# Shaping an antibody Fv against a bacterial immunity protein

The target is a bacterial Immunity protein 63 domain-containing protein, or possibly one domain of it: MNREELKQKLEELNVYPGFYSLNGELLPDRIVLNHNYDKWEVFYFDERGNRDSEKTFSSENDACNYIYRYFIRQKGI

The starting binder is an antibody Fv with a heavy and a light chain: VH: EVQLVQSGAEVKKPGSSVKVSCKASGYTSTLPYMHWVRQAPGQGLEWIGEIDSYTGETKYNQKFKDRATLTVDKSTSTAYMELSSLRSEDTAVYYCARRIGGPFKYALAVWGQGTLVTVSS VL: DIQMTQSPSSVSASVGDRVTITCKASQSINNNLAWYQQKPGKSPKLLIYKGSNLESGVPSRFSDSGSGTDFTLTISSLQPEDFATYFCQQWYSYRLTFGGGTKVEIK

Backbone model:
Amino acid sequence: MNREELKQKLEELNVYPGFYSLNGELLPDRIVLNHNYDKWEVFYFDERGNRDSEKTFSSENDACNYIYRYFIRQKGI
Amino acid sequence: EVQLVQSGAEVKKPGSSVKVSCKASGYTSTLPYMHWVRQAPGQGLEWIGEIDSYTGETKYNQKFKDRATLTVDKSTSTAYMELSSLRSEDTAVYYCARRIGGPFKYALAVWGQGTLVTVSS
Amino acid sequence: DIQMTQSPSSVSASVGDRVTITCKASQSINNNLAWYQQKPGKSPKLLIYKGSNLESGVPSRFSDSGSGTDFTLTISSLQPEDFATYFCQQWYSYRLTFGGGTKVEIK
Repeated sequence: MNREELKQKLEELNVYPGFYSLNGELLPDRIVLNHNYDKWEVFYFDERGNRDSEKTFSSENDACNYIYRYFIRQKGI
Repeated sequence: EVQLVQSGAEVKKPGSSVKVSCKASGYTSTLPYMHWVRQAPGQGLEWIGEIDSYTGETKYNQKFKDRATLTVDKSTSTAYMELSSLRSEDTAVYYCARRIGGPFKYALAVWGQGTLVTVSS
Repeated sequence: DIQMTQSPSSVSASVGDRVTITCKASQSINNNLAWYQQKPGKSPKLLIYKGSNLESGVPSRFSDSGSGTDFTLTISSLQPEDFATYFCQQWYSYRLTFGGGTKVEIK
């Protein structure tokens, strides 16, 4: 799964677009997906500008699948 | 510190419109959503709708979709709720509110002080 | 829409009493429930979110139990500042809905 596919799946789940940033943009109160060289970073960017619960992946597919599973658990599906 | 400051009380006649403002101060201008909720005298809370402060995209309670308009002005960090074709049943305190904090915090943590709108002939 | 049925509509209680308020959803909302306190002339104040998480600064005498459709707010020992109206709210769907409220009054 790539970022475009992830975005579509999150929309199908009715996840608010403002709960995630898939382009690395650091926006408060969001799960951020960032492509940093050969790594894919996933973290919560809080209202104080801290990165929390950071995970690093070697592929876009693994990072996107992690985010999708994250929001599935949040929805209780 | 996060604060939401709303415009003052209004008295309106039936059939007119009202536009309530909600100015965010501090870092709240970057938060993704502004919600609008009303409370009629002695009644419960009723969600009107939400606006994505980043994109301007809106979702409305079906009850209000034909009469309510939510907008944002990012340059002033101000959200607006306009309600048209006012009726006496629209007499209520109108609140703006925001979600803030953690990835599982589905709750309105920050509220404006409320704006009383009175609709009378 | 998901309807939230709150009971009782009011309760008379004394300082030190245990108070329970129930909220029932018309369908499963998992744990996507919040509780608010509102005093006369004031905005609602968040107490509890996502089932059992206390908002910062909320006293530990407030707790939530339940999941799915049936939820209970408990005030373990009522204090003078707890006389207020309490609302539950679901956010399982984007169309937020609130319970009708429970007014906690001094006996």

Numbering runs sequentially along each chain, not by an antibody scheme. Binder residues are labelled heavy or light.

The site on the target combines aromatic and charged groups. A loop bearing Tyr16 leads into a helical turn containing Gly18 and Phe19. One strand presents Asp29 and Arg30, while another carries Tyr44 toward a loop with Glu47 and Arg48. Near the C-terminus, helical Gln74 and Lys75 give way to Gly76 and Ile77.

Every structure and every effect on binding described here comes from computation rather than experiment. Each round makes one or more substitutions in the template, the best design so far, and is judged against it. The starting Fv has no reliable placement on the target, so its contacts are unknown.

## The heavy-chain loops and light CDR-L3

Round 1 combines heavy T30E + heavy R99Y + light W91M, in CDR-H1, CDR-H3 and CDR-L3 respectively. The variant is expected to be a weaker binder, and the template stays as it is. Its position on the target is also uncertain. Adding an acid and removing an arginine makes the Fv more negative, but that effect cannot be separated from the loss of the tryptophan ring.

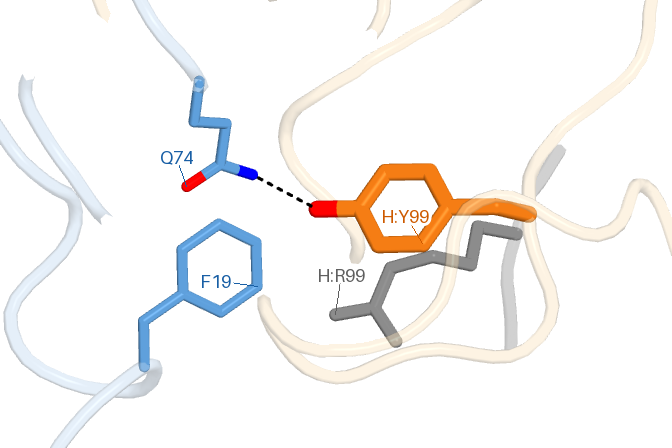
Heavy R99Y near target Phe19 and Gln74, with the old binder laid onto the new pose; close-ups show the old side chain in gray, the new one in orange and target residues in blue. The close-ups each come from a single predicted structure, whose polar contacts are dashed; a bond that most other predictions lack is treated as absent in the text.

Round 2 makes heavy I100A, trimming a branched CDR-H3 side chain with no known partner to a methyl group. The substitution is predicted to be tolerated, with essentially no change, and is not carried forward. Heavy Ala100 just grazes target Glu47. The larger side chain apparently contributes little in this template.

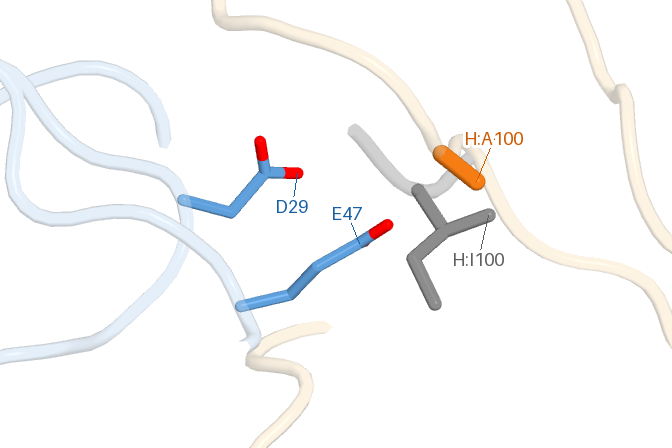
Heavy I100A with target Asp29 and Glu47.

In round 3, heavy Y33I exchanges a CDR-H1 aromatic ring for a smaller aliphatic group. The modelled interaction gets weaker, and the variant is set aside. No dependable binding geometry emerges to explain why.

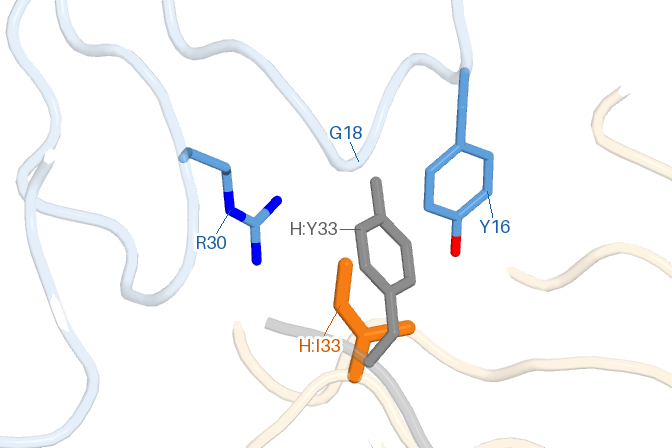
Heavy Y33I beside target Tyr16, Gly18 and Arg30, with the old binder superimposed on the new pose.

Round 4 removes a CDR-H3 side chain altogether with heavy R99G. This is computed to be unfavorable and is not kept. The placement remains unresolved, though glycine both removes a positive charge and loosens the backbone, and either could matter.

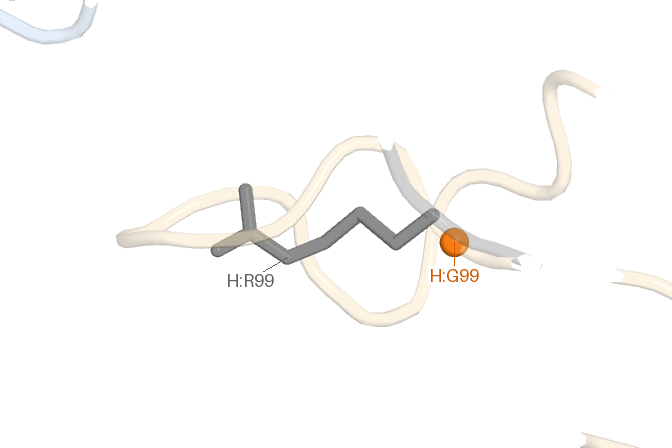
Heavy R99G, with the old binder laid onto the new pose and no target residue near enough to draw.

Round 5 tests heavy L31Y + heavy Y33F + heavy I100Y, adding a ring to each of CDR-H1 and CDR-H3 and removing the hydroxyl at position 33. The combination is predicted to be damaging, so the template stands. With no trustworthy contacts, the loss cannot be assigned to any one substitution.

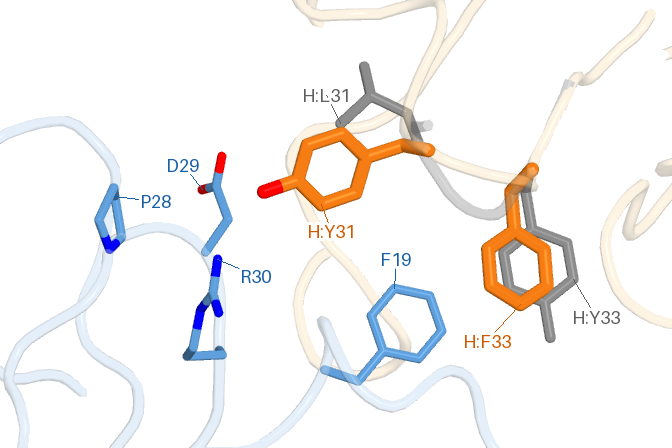
Heavy Y33F and L31Y near target Phe19, Pro28, Asp29 and Arg30, with the old binder overlaid on the new pose.

In round 6, light W91Y replaces a CDR-L3 indole with a smaller phenol. A weaker binder is expected, and the tryptophan stays. The model does not settle where the new ring lies, but aromatic character alone seems insufficient here.

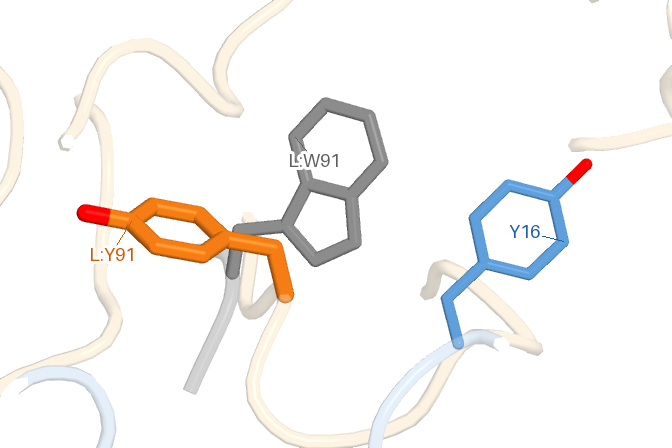
Light W91Y with target Tyr16.

Round 7 makes heavy I100H, putting a polar ring in place of the CDR-H3 isoleucine. It is computed to be unfavorable and is dropped. Contacts are again undefined. Since alanine is tolerated, the histidine's shape or polarity is a likelier cause than the absence of isoleucine.

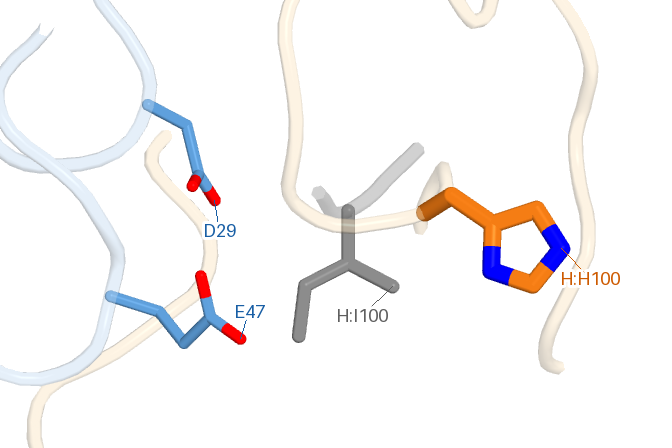
Heavy I100H with target Asp29 and Glu47.

Round 8 takes heavy Y33F alone, deleting only the tyrosine hydroxyl. The modelled interaction weakens, leaving the template unchanged. Isoleucine also lacks this hydroxyl, which may therefore help in the starting Fv, although no partner for it can be identified.

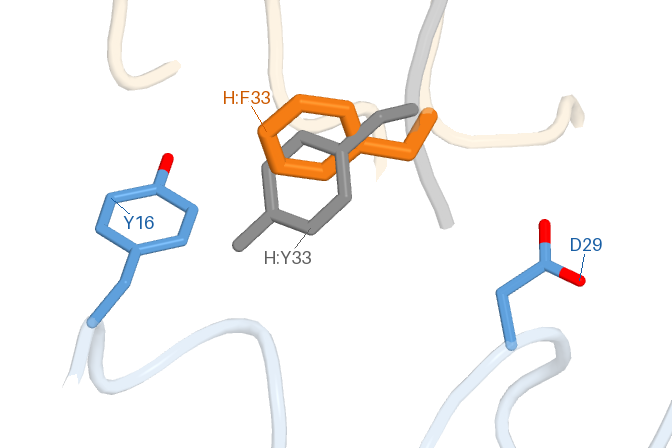
Heavy Y33F near target Tyr16 and Asp29, with the old binder superimposed on the new pose.

Round 9 moves to CDR-H2, where heavy D52H swaps a small acid for a larger, mostly neutral ring. The substitution is predicted to be damaging, and the aspartate is retained. Charge or size could be responsible, as the complex is too uncertain to distinguish them.

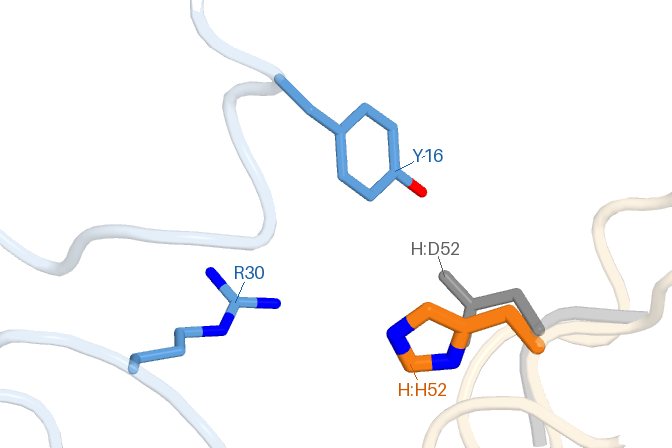
Heavy D52H near target Tyr16 and Arg30, with the old binder laid onto the new pose.

In round 10, light W91F puts a plain benzene ring in CDR-L3. This variant is expected to be a weaker binder and is discarded. It has no settled orientation either. Taken with the tyrosine variant, it suggests that the breadth of the indole is useful.

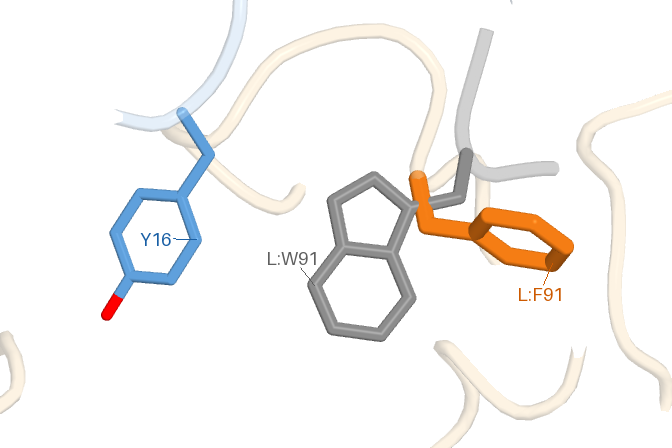
Light W91F with target Tyr16.

## Loops on both sides of the combining site

Round 11 combines heavy Y33I + heavy Y106I + light N30S + light Y92F, in CDR-H1, CDR-H3, CDR-L1 and CDR-L3. None of the outgoing residues has an assignable contact. The modelled interaction gets much stronger, and this variant becomes the template.

The Fv now takes up a defined position. Heavy Ile33 rests against target Gly18 and Arg30, and heavy Ile106 against target Phe19 and Gln74. Light Ser30 touches target Gly76 and hydrogen-bonds to the backbone there and at Lys75. Light Phe92 lies against target Lys75 and Ile77, and its own backbone forms a hydrogen bond to that lysine.

All four replacements are smaller than the originals, which may let the loops seat more closely. None can take the credit alone. Heavy Y33I by itself is computed to be unfavorable in round 3, so either its effect depends on the other substitutions or they outweigh it.

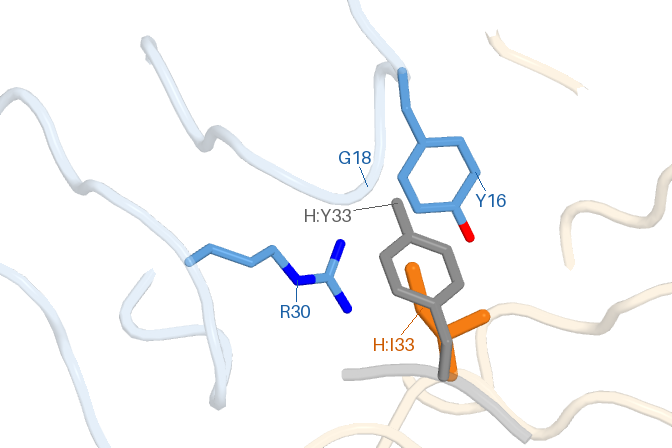
Heavy Y33I with target Tyr16, Gly18 and Arg30, the old binder being overlaid on the new pose.

Round 12 makes heavy S29N + heavy P32Y + light Y94Q. In CDR-H1 of the template, heavy Ser29 only brushes target Glu47, and heavy Pro32 has marginal contact with target Pro28 and Asp29. Light Tyr94, in CDR-L3, leans on target Tyr16. The set is computed to be unfavorable and is not adopted.

Heavy Asn29 has no lasting contact, but heavy Tyr32 lies along target Pro28, Asp29 and Arg30 and hydrogen-bonds to the backbone of Gly18 and Asp29. Light Gln94 hydrogen-bonds to target Asn14 and touches Tyr16 and Pro17. Elsewhere, heavy Ile33 trades target Arg30 for Tyr16, heavy Tyr54 trades target Glu25 for Pro28, and heavy Val2 loses target Glu47. Replacing a rigid proline with a bulky ring may shift the heavy chain, though the contacts do not establish a cause. New hydrogen bonds alone do not guarantee a predicted gain.

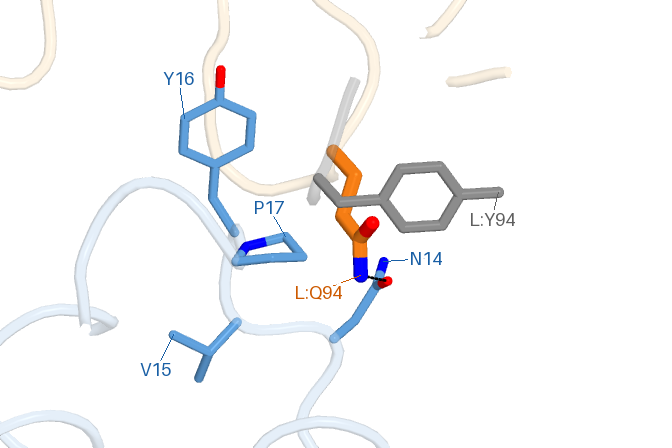
Light Y94Q with target Asn14, Val15, Tyr16 and Pro17.

## CDR-H3 and the light-chain edge

Round 13 applies heavy I100A to the current template, in which heavy Ile100 sits against target Glu47. The substitution is predicted to be advantageous and joins the template.

Heavy Ala100 still touches target Glu47, and the backbone of heavy Gly101 now hydrogen-bonds to the same residue. Heavy Arg99 gains contact with target Asp29, as does light Tyr94 with target Val15. In exchange, hydrogen bonds from heavy His35 to target Tyr16 and from the heavy Pro103 backbone to target Gln74 disappear, and heavy Phe104 leaves target Tyr70. The small side chain probably lets CDR-H3 settle toward the acidic residues. The same substitution makes little difference in round 2, perhaps because that template has no defined fit to refine.

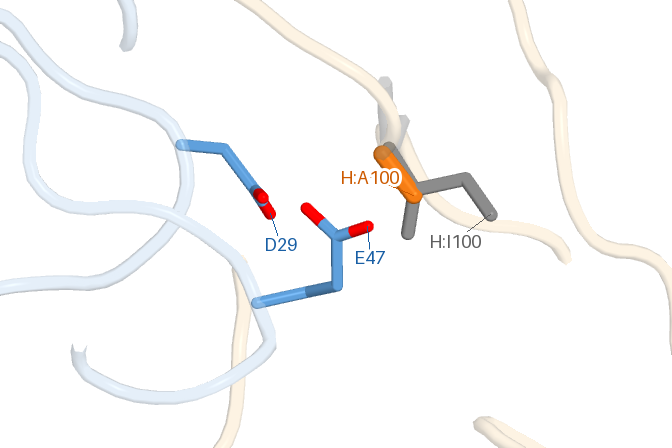
Heavy I100A beside target Asp29 and Glu47.

Round 14 tests heavy T28G + heavy I106Y + light N32D. Heavy Thr28, in CDR-H1, has no persistent target contact. Heavy Ile106 contacts target Phe19 and Gln74, and light Asn32, in CDR-L1, hydrogen-bonds to the backbone of target Lys75. The variant is expected to be a far weaker binder, and the template is kept.

The Fv can no longer be placed reliably. Restoring tyrosine at heavy 106 may crowd the surface that isoleucine fits, while aspartate at light 32 lacks the amide that can donate a hydrogen bond to a backbone carbonyl. Glycine may also loosen CDR-H1. This round cannot separate these explanations.

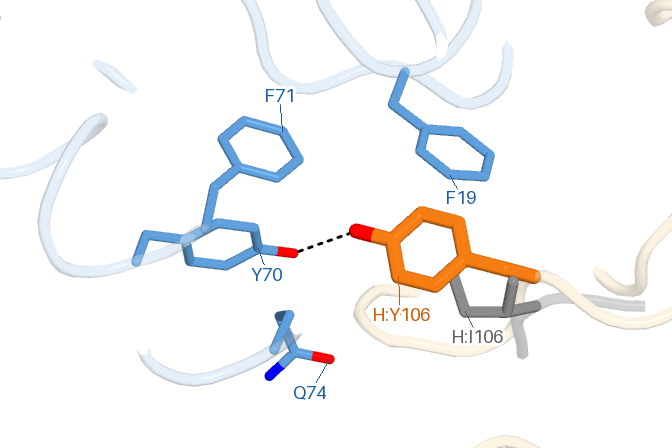
Heavy I106Y with target Phe19, Tyr70, Phe71 and Gln74.

Round 15 combines heavy T55N + heavy F104I + light Y94H. Neither heavy Thr55 in CDR-H2 nor heavy Phe104 in CDR-H3 consistently touches the target, whereas light Tyr94 lies along target Asn14, Val15, Tyr16 and Pro17. The combination is computed to be favorable and becomes the template.

Heavy Asn55 and Ile104 likewise lack stable contacts. Light His94 stays against target Asn14, Tyr16 and Pro17 and adds hydrogen bonds to the backbone of Asn14 and Val15, while heavy Tyr54 loses a hydrogen bond to target Glu25. A compact ring with polar nitrogens plausibly suits this loop's exposed backbone, but indirect contributions from the heavy-chain substitutions cannot be excluded.

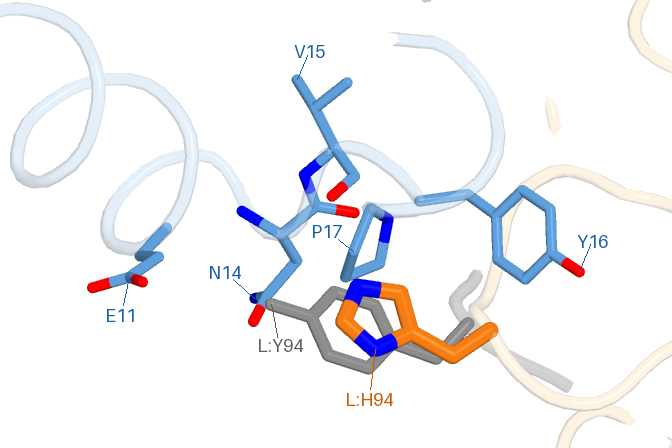
Light Y94H with target Glu11, Asn14, Val15, Tyr16 and Pro17.

## The interface as a whole

The best design overall is the template from round 15: VH: EVQLVQSGAEVKKPGSSVKVSCKASGYTSTLPIMHWVRQAPGQGLEWIGEIDSYNGETKYNQKFKDRATLTVDKSTSTAYMELSSLRSEDTAVYYCARRAGGPIKIALAVWGQGTLVTVSS VL: DIQMTQSPSSVSASVGDRVTITCKASQSISNNLAWYQQKPGKSPKLLIYKGSNLESGVPSRFSDSGSGTDFTLTISSLQPEDFATYFCQQWFSHRLTFGGGTKVEIK

It carries heavy Y33I + T55N + I100A + F104I + Y106I and light N30S + Y92F + Y94H. It is expected to be a far stronger binder than the starting Fv, and its interface is predicted with confidence.

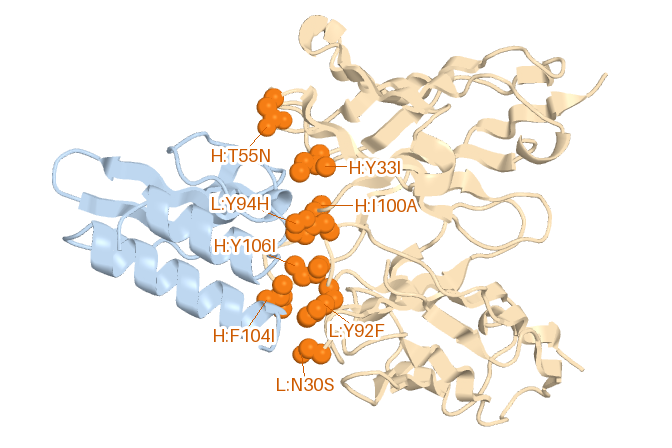
The final complex, with the target in pale blue, the binder in pale orange and side chains that differ from the start as orange spheres.

The predictions favor nonpolar cover for the target's aromatic patch. Light Trp91 lies against target Tyr16, which also hydrogen-bonds to heavy Glu50. Compact aliphatic residues fit alongside, with heavy Ile33 at target Gly18 and heavy Ile106 at target Phe19, although the support for both isoleucines comes from combined substitutions.

Around this patch, the model pairs opposite charges. Salt bridges join heavy Asp52 to target Arg30, heavy Arg98 to target Asp29, and heavy Glu1 to target Arg48. Heavy Arg99 contacts target Phe19 and hydrogen-bonds to the Asp29 backbone. A small residue at heavy 100 is the only predicted gain isolated by a single substitution, and beside it the backbones of heavy Gly101 and Gly102 hydrogen-bond to target Glu47 and Tyr44, respectively.

On the light chain, the favored design offers polar side chains to the target's backbone: light Asn32 to target Lys75, light Lys50 to target Gln74, and light His94 to target Asn14 and Val15. Light Ser30 and Phe92 cover the target's C-terminal end.

In the starting Fv, the predictions argue against smaller rings at light 91, glycine at heavy 99, and histidine at heavy 52 or 100. Less certainly, since each appears only in combination, they discourage tyrosine at heavy 32 or 106 and an acid at light 32. They also favor retesting a substitution once its surroundings have changed, because its predicted value can depend on the template.